A minibinder against an Actinomycetes methyltransferase

The surface that the binder covered on this Actinomycetes methyltransferase consisted of a β-strand, helices on either side and the adjoining loops. All structures and binding effects described here were predicted, not measured.

Target sequence: MGFDRLEEIVADAREQGWFVEGSANDEQLAFLRAAAAGVEVRQIAEIGFNAGFSSHAFLDANPGARVTSFDLAEHQYVSAAKKHIDEEFPGRHTLIAGDSLETVPQFGDSEPDQRFDLIFIDGGHTYDIARADITNMRRLAHEKTVLIFDDLPAGMPQITSRVRSAEHAGHSGRRA

Starting binder, 64 residues: MKALFYRDKETGNTIAVLRVKPEDWTDDAIDFLVDKLEDMEKNDFDIEPKSFEELKEEFKEEFL

This is the structural model for those sequences.
């Protein structure tokens, strides 16, 4: 019932004609579980909650972990998934609704001492947005933080057309 | 400054796993990462696909 409930929520959304990103790629979820399973992983941030599968994987894989998710949270299936996550993992999940370009910096201002051990950025946006999300997480990282960036604009491989024309606006050719 | 890059052959998705000290998260380093992700998605970057078991083993060896 627990993890099956997220699948039911996704199925209901798709019957209503919504494209639901982050369909469960079991192999990717197994990797995320492995990344979260370390005893030193206690605070996890994610940009992109969607249908809650990655949050579920983190929380289920590591009972000592808390997850803070940043998501636009505009679709009804996000609210249903959030409710289920709270029922299964009481007290262990926070959803911050809004545009991550605004909410992540605001979180950093309101929680200036918070650091995350694992940061998962669930992409699928322009490279300008990806750059900003990575930049904004910088103040929330520590020297052992692991960042996982997963670009999922091709969650349905045959349908992805990226809006990439604007991503080159400022920083061509730069190197670390 | 550890980075693993993985391209899922079936979906074309790019996964990057990295550990960088916050002071080394310079604007240049972020631009390099984003440019590299873009190159991988255009198939200009020659990375052989890996199994998730290989990625998991490398993650544990290099990040833990």
């Amino acid at each position: 019932m627990g993890f099956d409930r997220l699948e039911e929520i996704v199925a209901d959304a798709r019957e209503q004609g919504w494209f639901v990103e982050g369909s469960a790629n079991d192999e990717q979820l197994a990797f995320l579980r492995a990344a979260a399973a370390g005893v030193e992983v206690r605070q996890i941030a994610e940009i992109g909650f969607n249908a809650g599968f990655s949050s579920h994987a983190f929380l289920d894989a590591n009972p000592g972990a808390r997850v803070t998710s940043f998501d636009l949270a505009e679709h009804q299936y996000v609210s249903a998934a959030k409710k289920h996550i709270d029922e299964e993992f009481p007290g262990r999940h926070t959803l911050i609704a809004g545009d991550s370009l605004e909410t992540v910096p605001q979180f950093g201002d309101s929680e200036p001492d918070q650091r995350f051990d694992l940061i998962f950025i669930d992409g699928g946006h322009t490279y300008d947005i990806a750059r900003a999300d990575i930049t904004n997480m910088r103040r929330l990282a520590h020297e052992k933080t692991v960042l996982i960036f997963d670009d999922l604009p091709a969650g349905m491989p045959q349908i992805t057309s990226r809006v990439r024309s604007a991503e080159h606006a400022g920083h061509s050719g730069r190197r670390a | 400054m550890k980075a693993l890059f993985y391209r899922d052959k079936e979906t074309g998705n790019t996964i990057a796993v990295l550990r960088v000290k916050p002071e080394d998260w310079t604007d240049d380093a972020i631009d390099f990462l984003v440019d590299k992700l873009e190159d991988m998605e255009k198939n200009d970057f020659d990375i052989e696909p890996k199994s998730f078991e290989e990625l998991k083993e490398e993650f544990k060896e290099e990040f833990l």

The binder's second strand paired with the target's through backbone hydrogen bonds, T14 to D151, A16 to F149 and L18 to L147. Its first helix lay along the target's Y127 to R138, and its second covered the target's F31. Each round applied several changes to the current lead, the best design so far, which initially was the starting binder.

Round one introduced N13Y, R19H, L37I and L55M, and predicted binding was weaker. N13 had rested against the target's D151 and L152, R19 had hydrogen-bonded to the backbone of K144, and the leucines had met F149 and F31. Histidine may have been too short to replace arginine, but the variant could not be placed reliably, so its contacts were unknown.

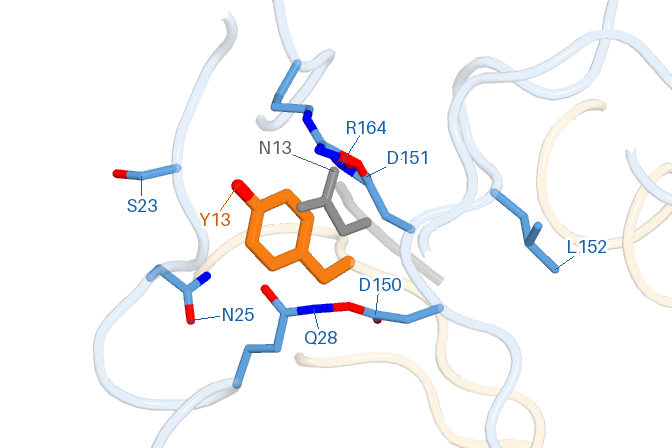
Binder change N13Y near target D150, D151 and L152, with the old side chain gray, the new one orange and target residues blue. The close-ups each come from a single predicted structure, whose polar contacts are dashed; some don't hold up in repeat predictions, and the text doesn't count them.

Round two combined A16Y, R19K, E38T and L55M, and the design was predicted to bind worse. A16 sat in the middle of the paired strand, where a tyrosine ring might crowd the target, while threonine shortened a side chain that had reached the target's Y127. No dependable model of the complex emerged to test either idea.

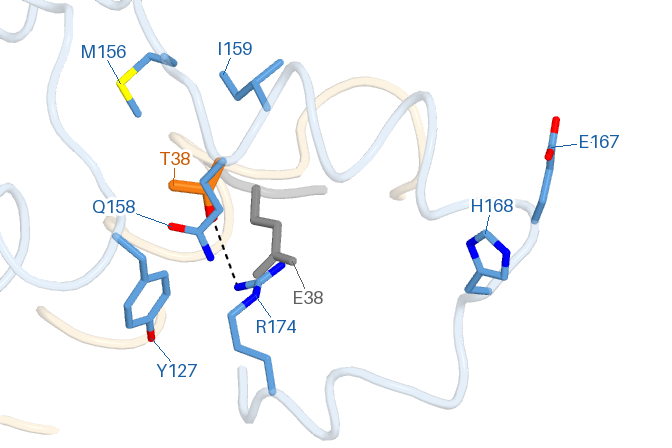
Binder change E38T, with target Y127, M156 and I159.

With L18K, E41F, F52Y and L55F in round three, computed binding went down. Lysine put a charge where leucine had touched the target's L147, a plausible penalty. Phenylalanine at 41 removed a negative charge near the target's D151, but also a hydrogen bond to Y127. The binder's position was too uncertain to weigh these effects.

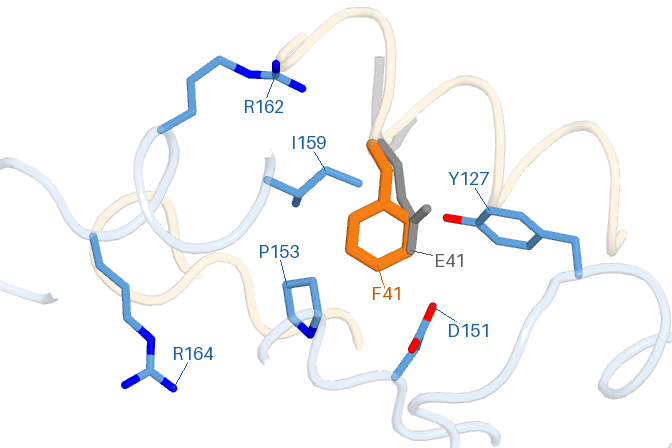
Binder change E41F, with target Y127, D151 and P153.

Round four brought L18V, D27Q, D31M and L37N, and predicted affinity was much lower. The aspartates had formed salt bridges with the target's R138 and R131, which neutral replacements cannot do, and asparagine put a polar amide where leucine had met F149. Either could have contributed, although no trustworthy arrangement was found.

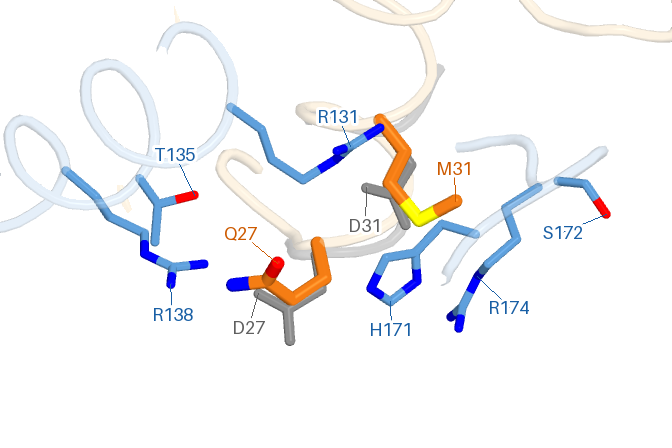
Binder changes D31M and D27Q overlaid on the earlier pose, with target R131, T135 and R138.

In round five, E10V, R19Y, L33F and K42L made the modelled interface deteriorate sharply. Binder E10 and K42 had no steady contact with the target. R19 had held the backbone of the target's K144 and L33 had lain against I134, so rigid rings may have fitted these places poorly. Their own contacts remained unresolved.

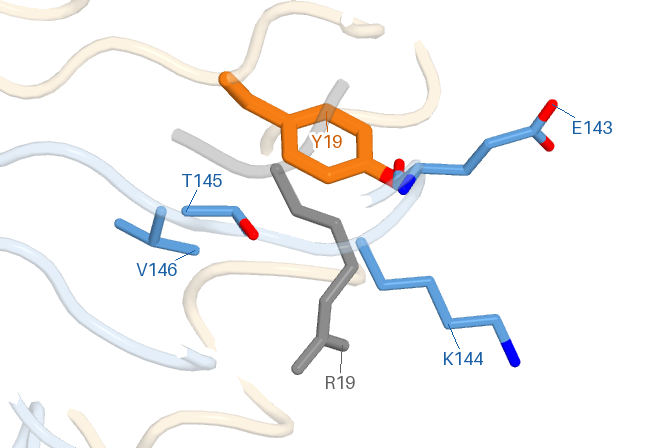
Binder change R19Y beside target E143, K144, T145 and V146.

The round six variant, carrying R19P, I30V, E41M and L55F, was predicted to bind worse. The binder shifted, and proline lost the hold that R19 had on the target's K144. V30 kept the target's I134 but lost T135, M41 still touched D151 without hydrogen-bonding to Y127, and F55 stayed on F31. The lost hydrogen bonds offered a possible explanation.

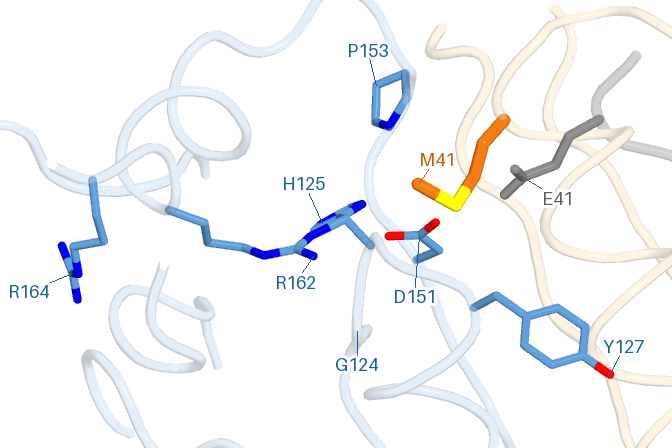
Binder change E41M, with target Y127, D151 and P153.

Round seven tested T14D, I15Q, A16Y and F52Y, and predicted binding weakened. Three changes fell on consecutive residues of the pairing strand. Aspartate, a poor strand former, brought a negative charge opposite the target's D151, and glutamine replaced a strand-favoring isoleucine that had touched D150. Disturbed pairing was plausible, but the binder's placement was unclear.

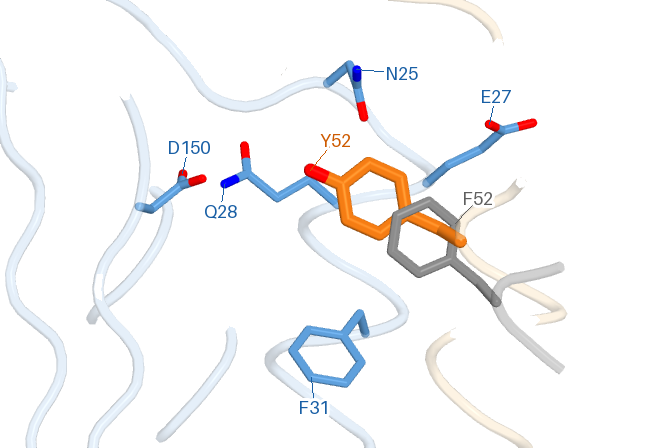
Binder change F52Y, with target E27, Q28 and F31.

Computed binding fell in round eight with T14H, P22R, E38S and K56W. The binder's loop residue P22 had leaned on the target's H142 and E143, E38 on Y127 and K56 on A34. Arginine may have been unwelcome near the target's positively charged R138, though without a reliable complex this remained conjecture.

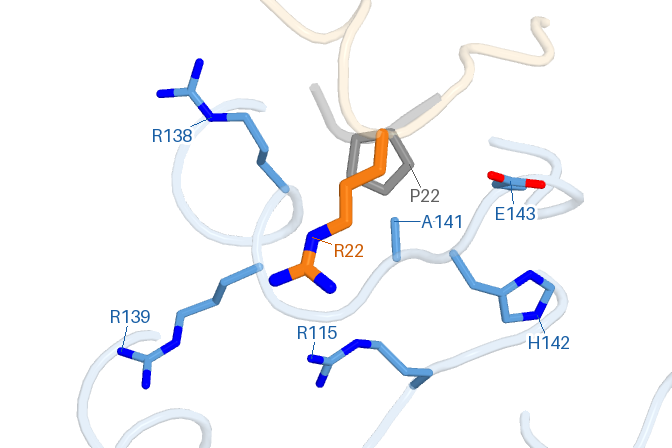
Binder change P22R, with target R138, H142 and E143.

Round nine made Y6F, R7K, T14V and L18A, and predicted affinity was much higher. Positions 6 and 7, on the first strand, had no steady target contact before or after. V14 and A18 kept their backbone hydrogen bonds to the target's D151 and L147, although A18 gave up leucine's packing against L147. The binder shifted, bringing its K56 onto the target's F31 while its V17 left F31 and its N13 stopped packing against D151.

Valine favors strands, and a small residue at 18 may have let the chains settle together, which would fit the earlier results with the larger lysine and valine there. The contacts alone did not explain so large a gain, and no change was tested singly. All four were carried forward in the new lead.

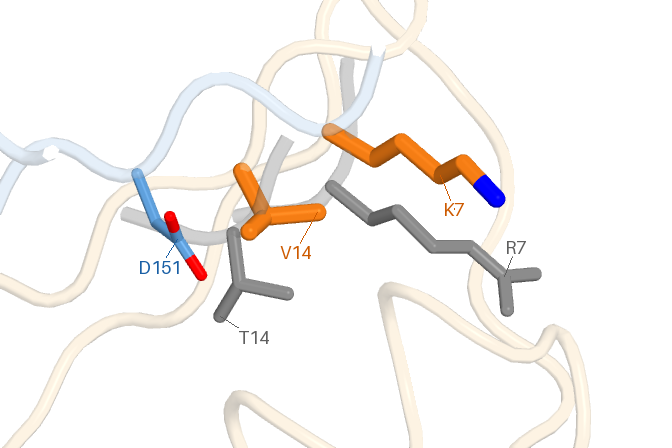
Binder changes T14V and R7K, with target D151.

Round ten added I15M, D31K, D39S and L55G to that lead, and the design was predicted to bind far worse. Lysine reversed the charge that had paired with the target's R131. Glycine removed a side chain covering the target's F31, and also tends to loosen helices. D39 had made no steady contact, and the variant's own contacts could not be established.

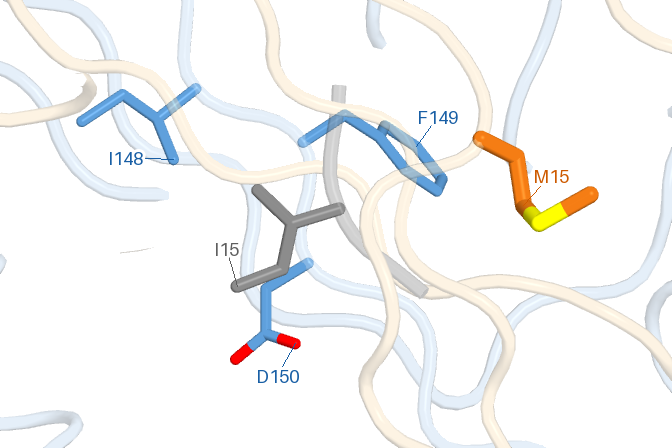
Binder change I15M overlaid on the earlier pose, with target I148, F149 and D150.

After N13Y, D27G, D28E and E38N in round eleven, computed binding dropped steeply. In the current lead, N13 hydrogen-bonded to the target's D150 and the backbone of L152, a compact arrangement that tyrosine might not reproduce. Glycine removed the acid paired with the target's R138, and asparagine shortened the side chain against Y127. No convincing complex was obtained.

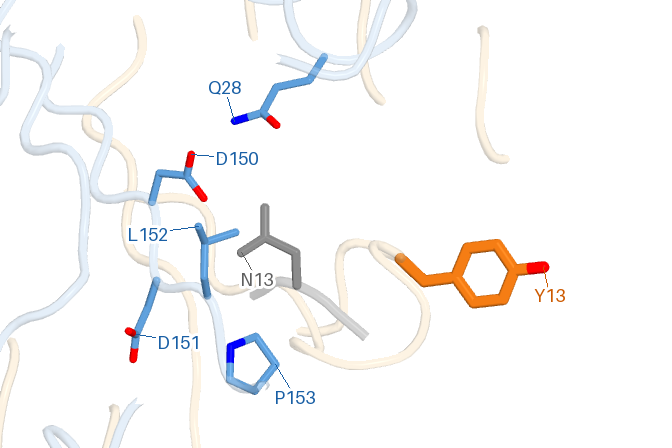
Binder change N13Y overlaid on the earlier pose, with target D150, D151 and L152.

Round twelve used E10A, D39N, E41H and F52H, and predicted binding was far weaker. Binder E10 and E41 had sat near like charges, the target's E27 and D151, so removing their acids might have offered relief. However, histidine at 52 put a smaller, more polar ring where phenylalanine had covered the target's E27, Q28 and F31. The uncertain model left the cause open.

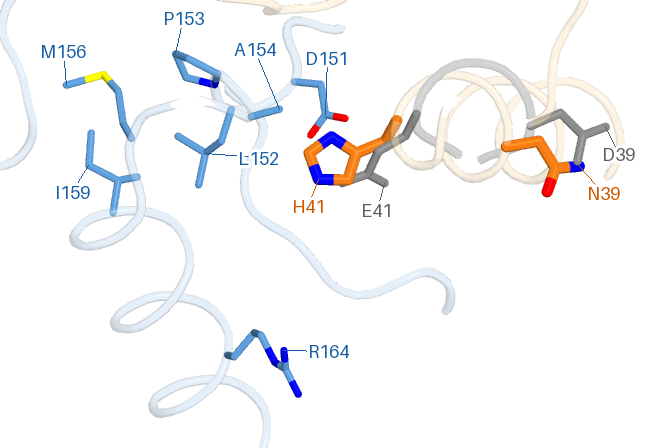
Binder changes E41H and D39N, with target D151, L152 and P153.

The modelled interface deteriorated greatly in round thirteen with V20Y, D27Y, V34F and L55E. V20 had only grazed the target's H142 and T145, whereas V34 had nestled among Y127, A130 and R131, perhaps with no room for a ring. The other changes removed the acid facing the target's R138 and placed a charge by F31. Where this variant would sit was unclear.

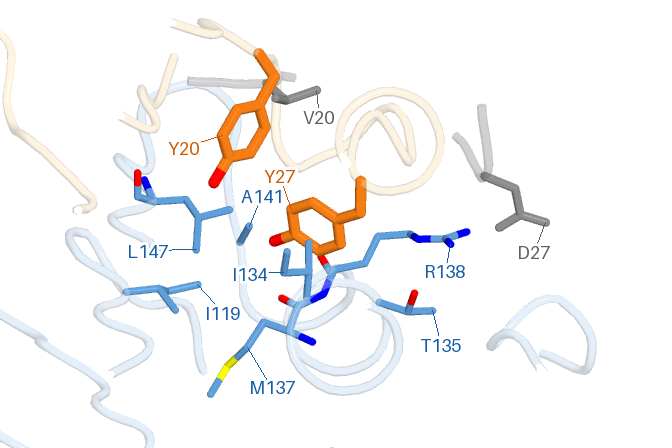
Binder changes D27Y and V20Y overlaid on the earlier pose, with target I134, R138 and L147.

Round fourteen introduced P22L, D28E, I30A and F52W, and the design was predicted to bind better. L22 kept proline's contacts with the target's H142 and E143, reached R138 and A141, and made backbone hydrogen bonds with R138 and E143. Unlike proline, leucine has a backbone NH to donate. W52 covered the same target residues as F52, A30 kept I134 but lost T135, and E28, like D28, made no steady contact.

Elsewhere, binder I15 gained the target's F31 and I148, and V17 regained F31. The binder lost its N13 hydrogen bond to D150, W25 packing on I134 and D27 salt bridge with R138. A better seated loop and fuller burial of the target's F31 may have outweighed those losses. This became the current lead, with all four changes retained.

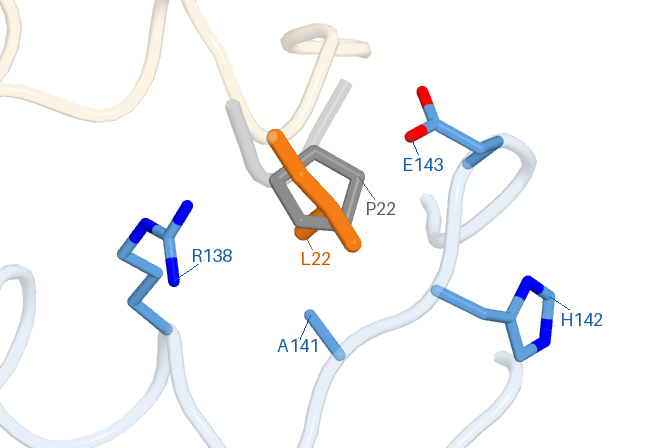
Binder change P22L, with target R138, A141, H142 and E143.

With I15V, A30L, L37M and E41M in round fifteen, predicted affinity was far lower. Valine trimmed a side chain that now spanned the target's F31, I148 and D150, leucine added bulk against I134, and M37 replaced a leucine fitted against F149 and D150. Poorer packing was a reasonable inference, although the complex could not be modelled with confidence.

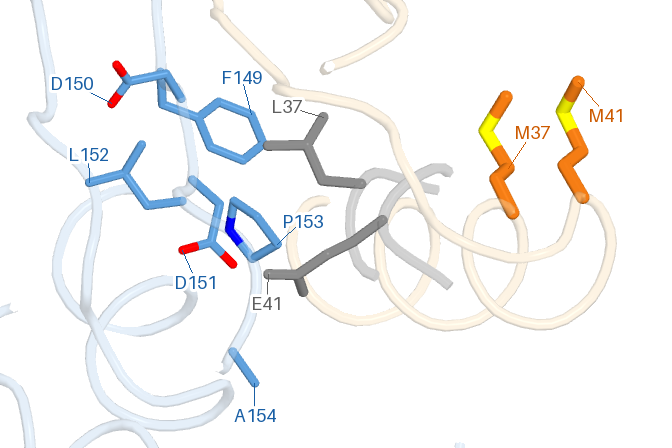
Binder changes E41M and L37M overlaid on the earlier pose, with target F149, D150 and D151.

Round sixteen tried A18E, L22I, L37F and K56A, and computed binding went down sharply. Glutamate brought size and charge to the strand opposite the target's L147, and isoleucine branched nearer the backbone than the leucine seated against R138 and E143. Phenylalanine added bulk by the target's F149, while alanine removed a side chain touching F31. No firm placement showed which mattered.

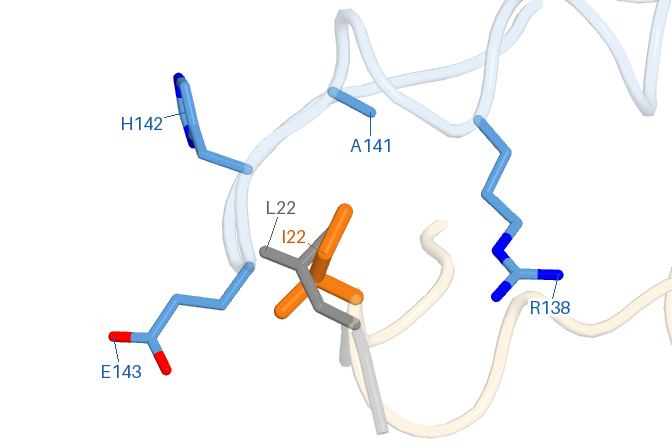
Binder change L22I, with target R138, A141, H142 and E143.

Round seventeen combined A3L, I15M, E41R and W52L, and predicted binding was much weaker. Position 3 stayed clear of the target, M15 kept isoleucine's partners, and R41 replaced a like-charge encounter with a salt bridge to the target's D151. L52 held the target's E27 and F31 but lost Q28, and L37 lost D150. Binder F6, D8 and D31 gained contacts with Q28, N25 and Y127, respectively. These contacts did not account for so large a decline, and they showed that a new salt bridge need not raise predicted affinity.

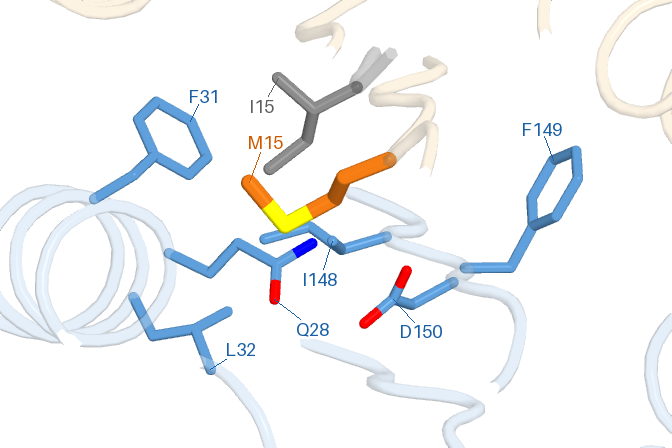
Binder change I15M, with target F31, I148 and D150.

The best design overall came from round fourteen and was predicted to bind far better than the start. It carried Y6F, R7K, T14V, L18A, P22L, D28E, I30A and F52W, and its interface was modelled with confidence.

Final binder: MKALFFKDKETGNVIAVARVKLEDWTDEAADFLVDKLEDMEKNDFDIEPKSWEELKEEFKEEFL

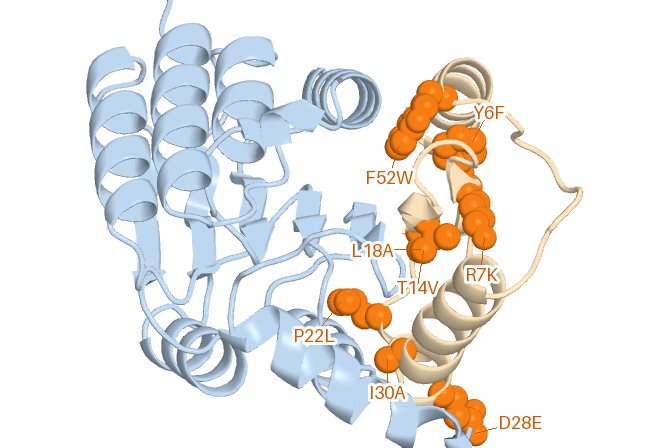
The final complex, with the target pale blue, the binder pale orange and side chains that differ from the start as orange spheres.

Because changes always came in groups, preferences at single positions remained inferences. The predictions favored a binder strand paired with the target's L147, F149 and D151, with valine at 14 and alanine at 16 and 18. They favored a largely hydrophobic cover for the target's F31, supplied by I15, V17, W52, L55, K56 and F59. In the binder's loop, L22 and W25 lay around the target's R138 and A141, while the preceding R19 held the backbone of K144. Along the first helix, the favored pattern was a small residue at 30 against the target's I134, valine at 34 by Y127, leucine at 37 on F149, and acids at 27 and 31, both finally paired with R131.

The predictions disfavored combinations that put bulk or charge at binder positions 14, 16 or 18, removed the acids at 27 or 31, replaced R19 or L37, or thinned the cover over the target's F31. Removing the like charge at 41 never produced a better design in the combinations tried.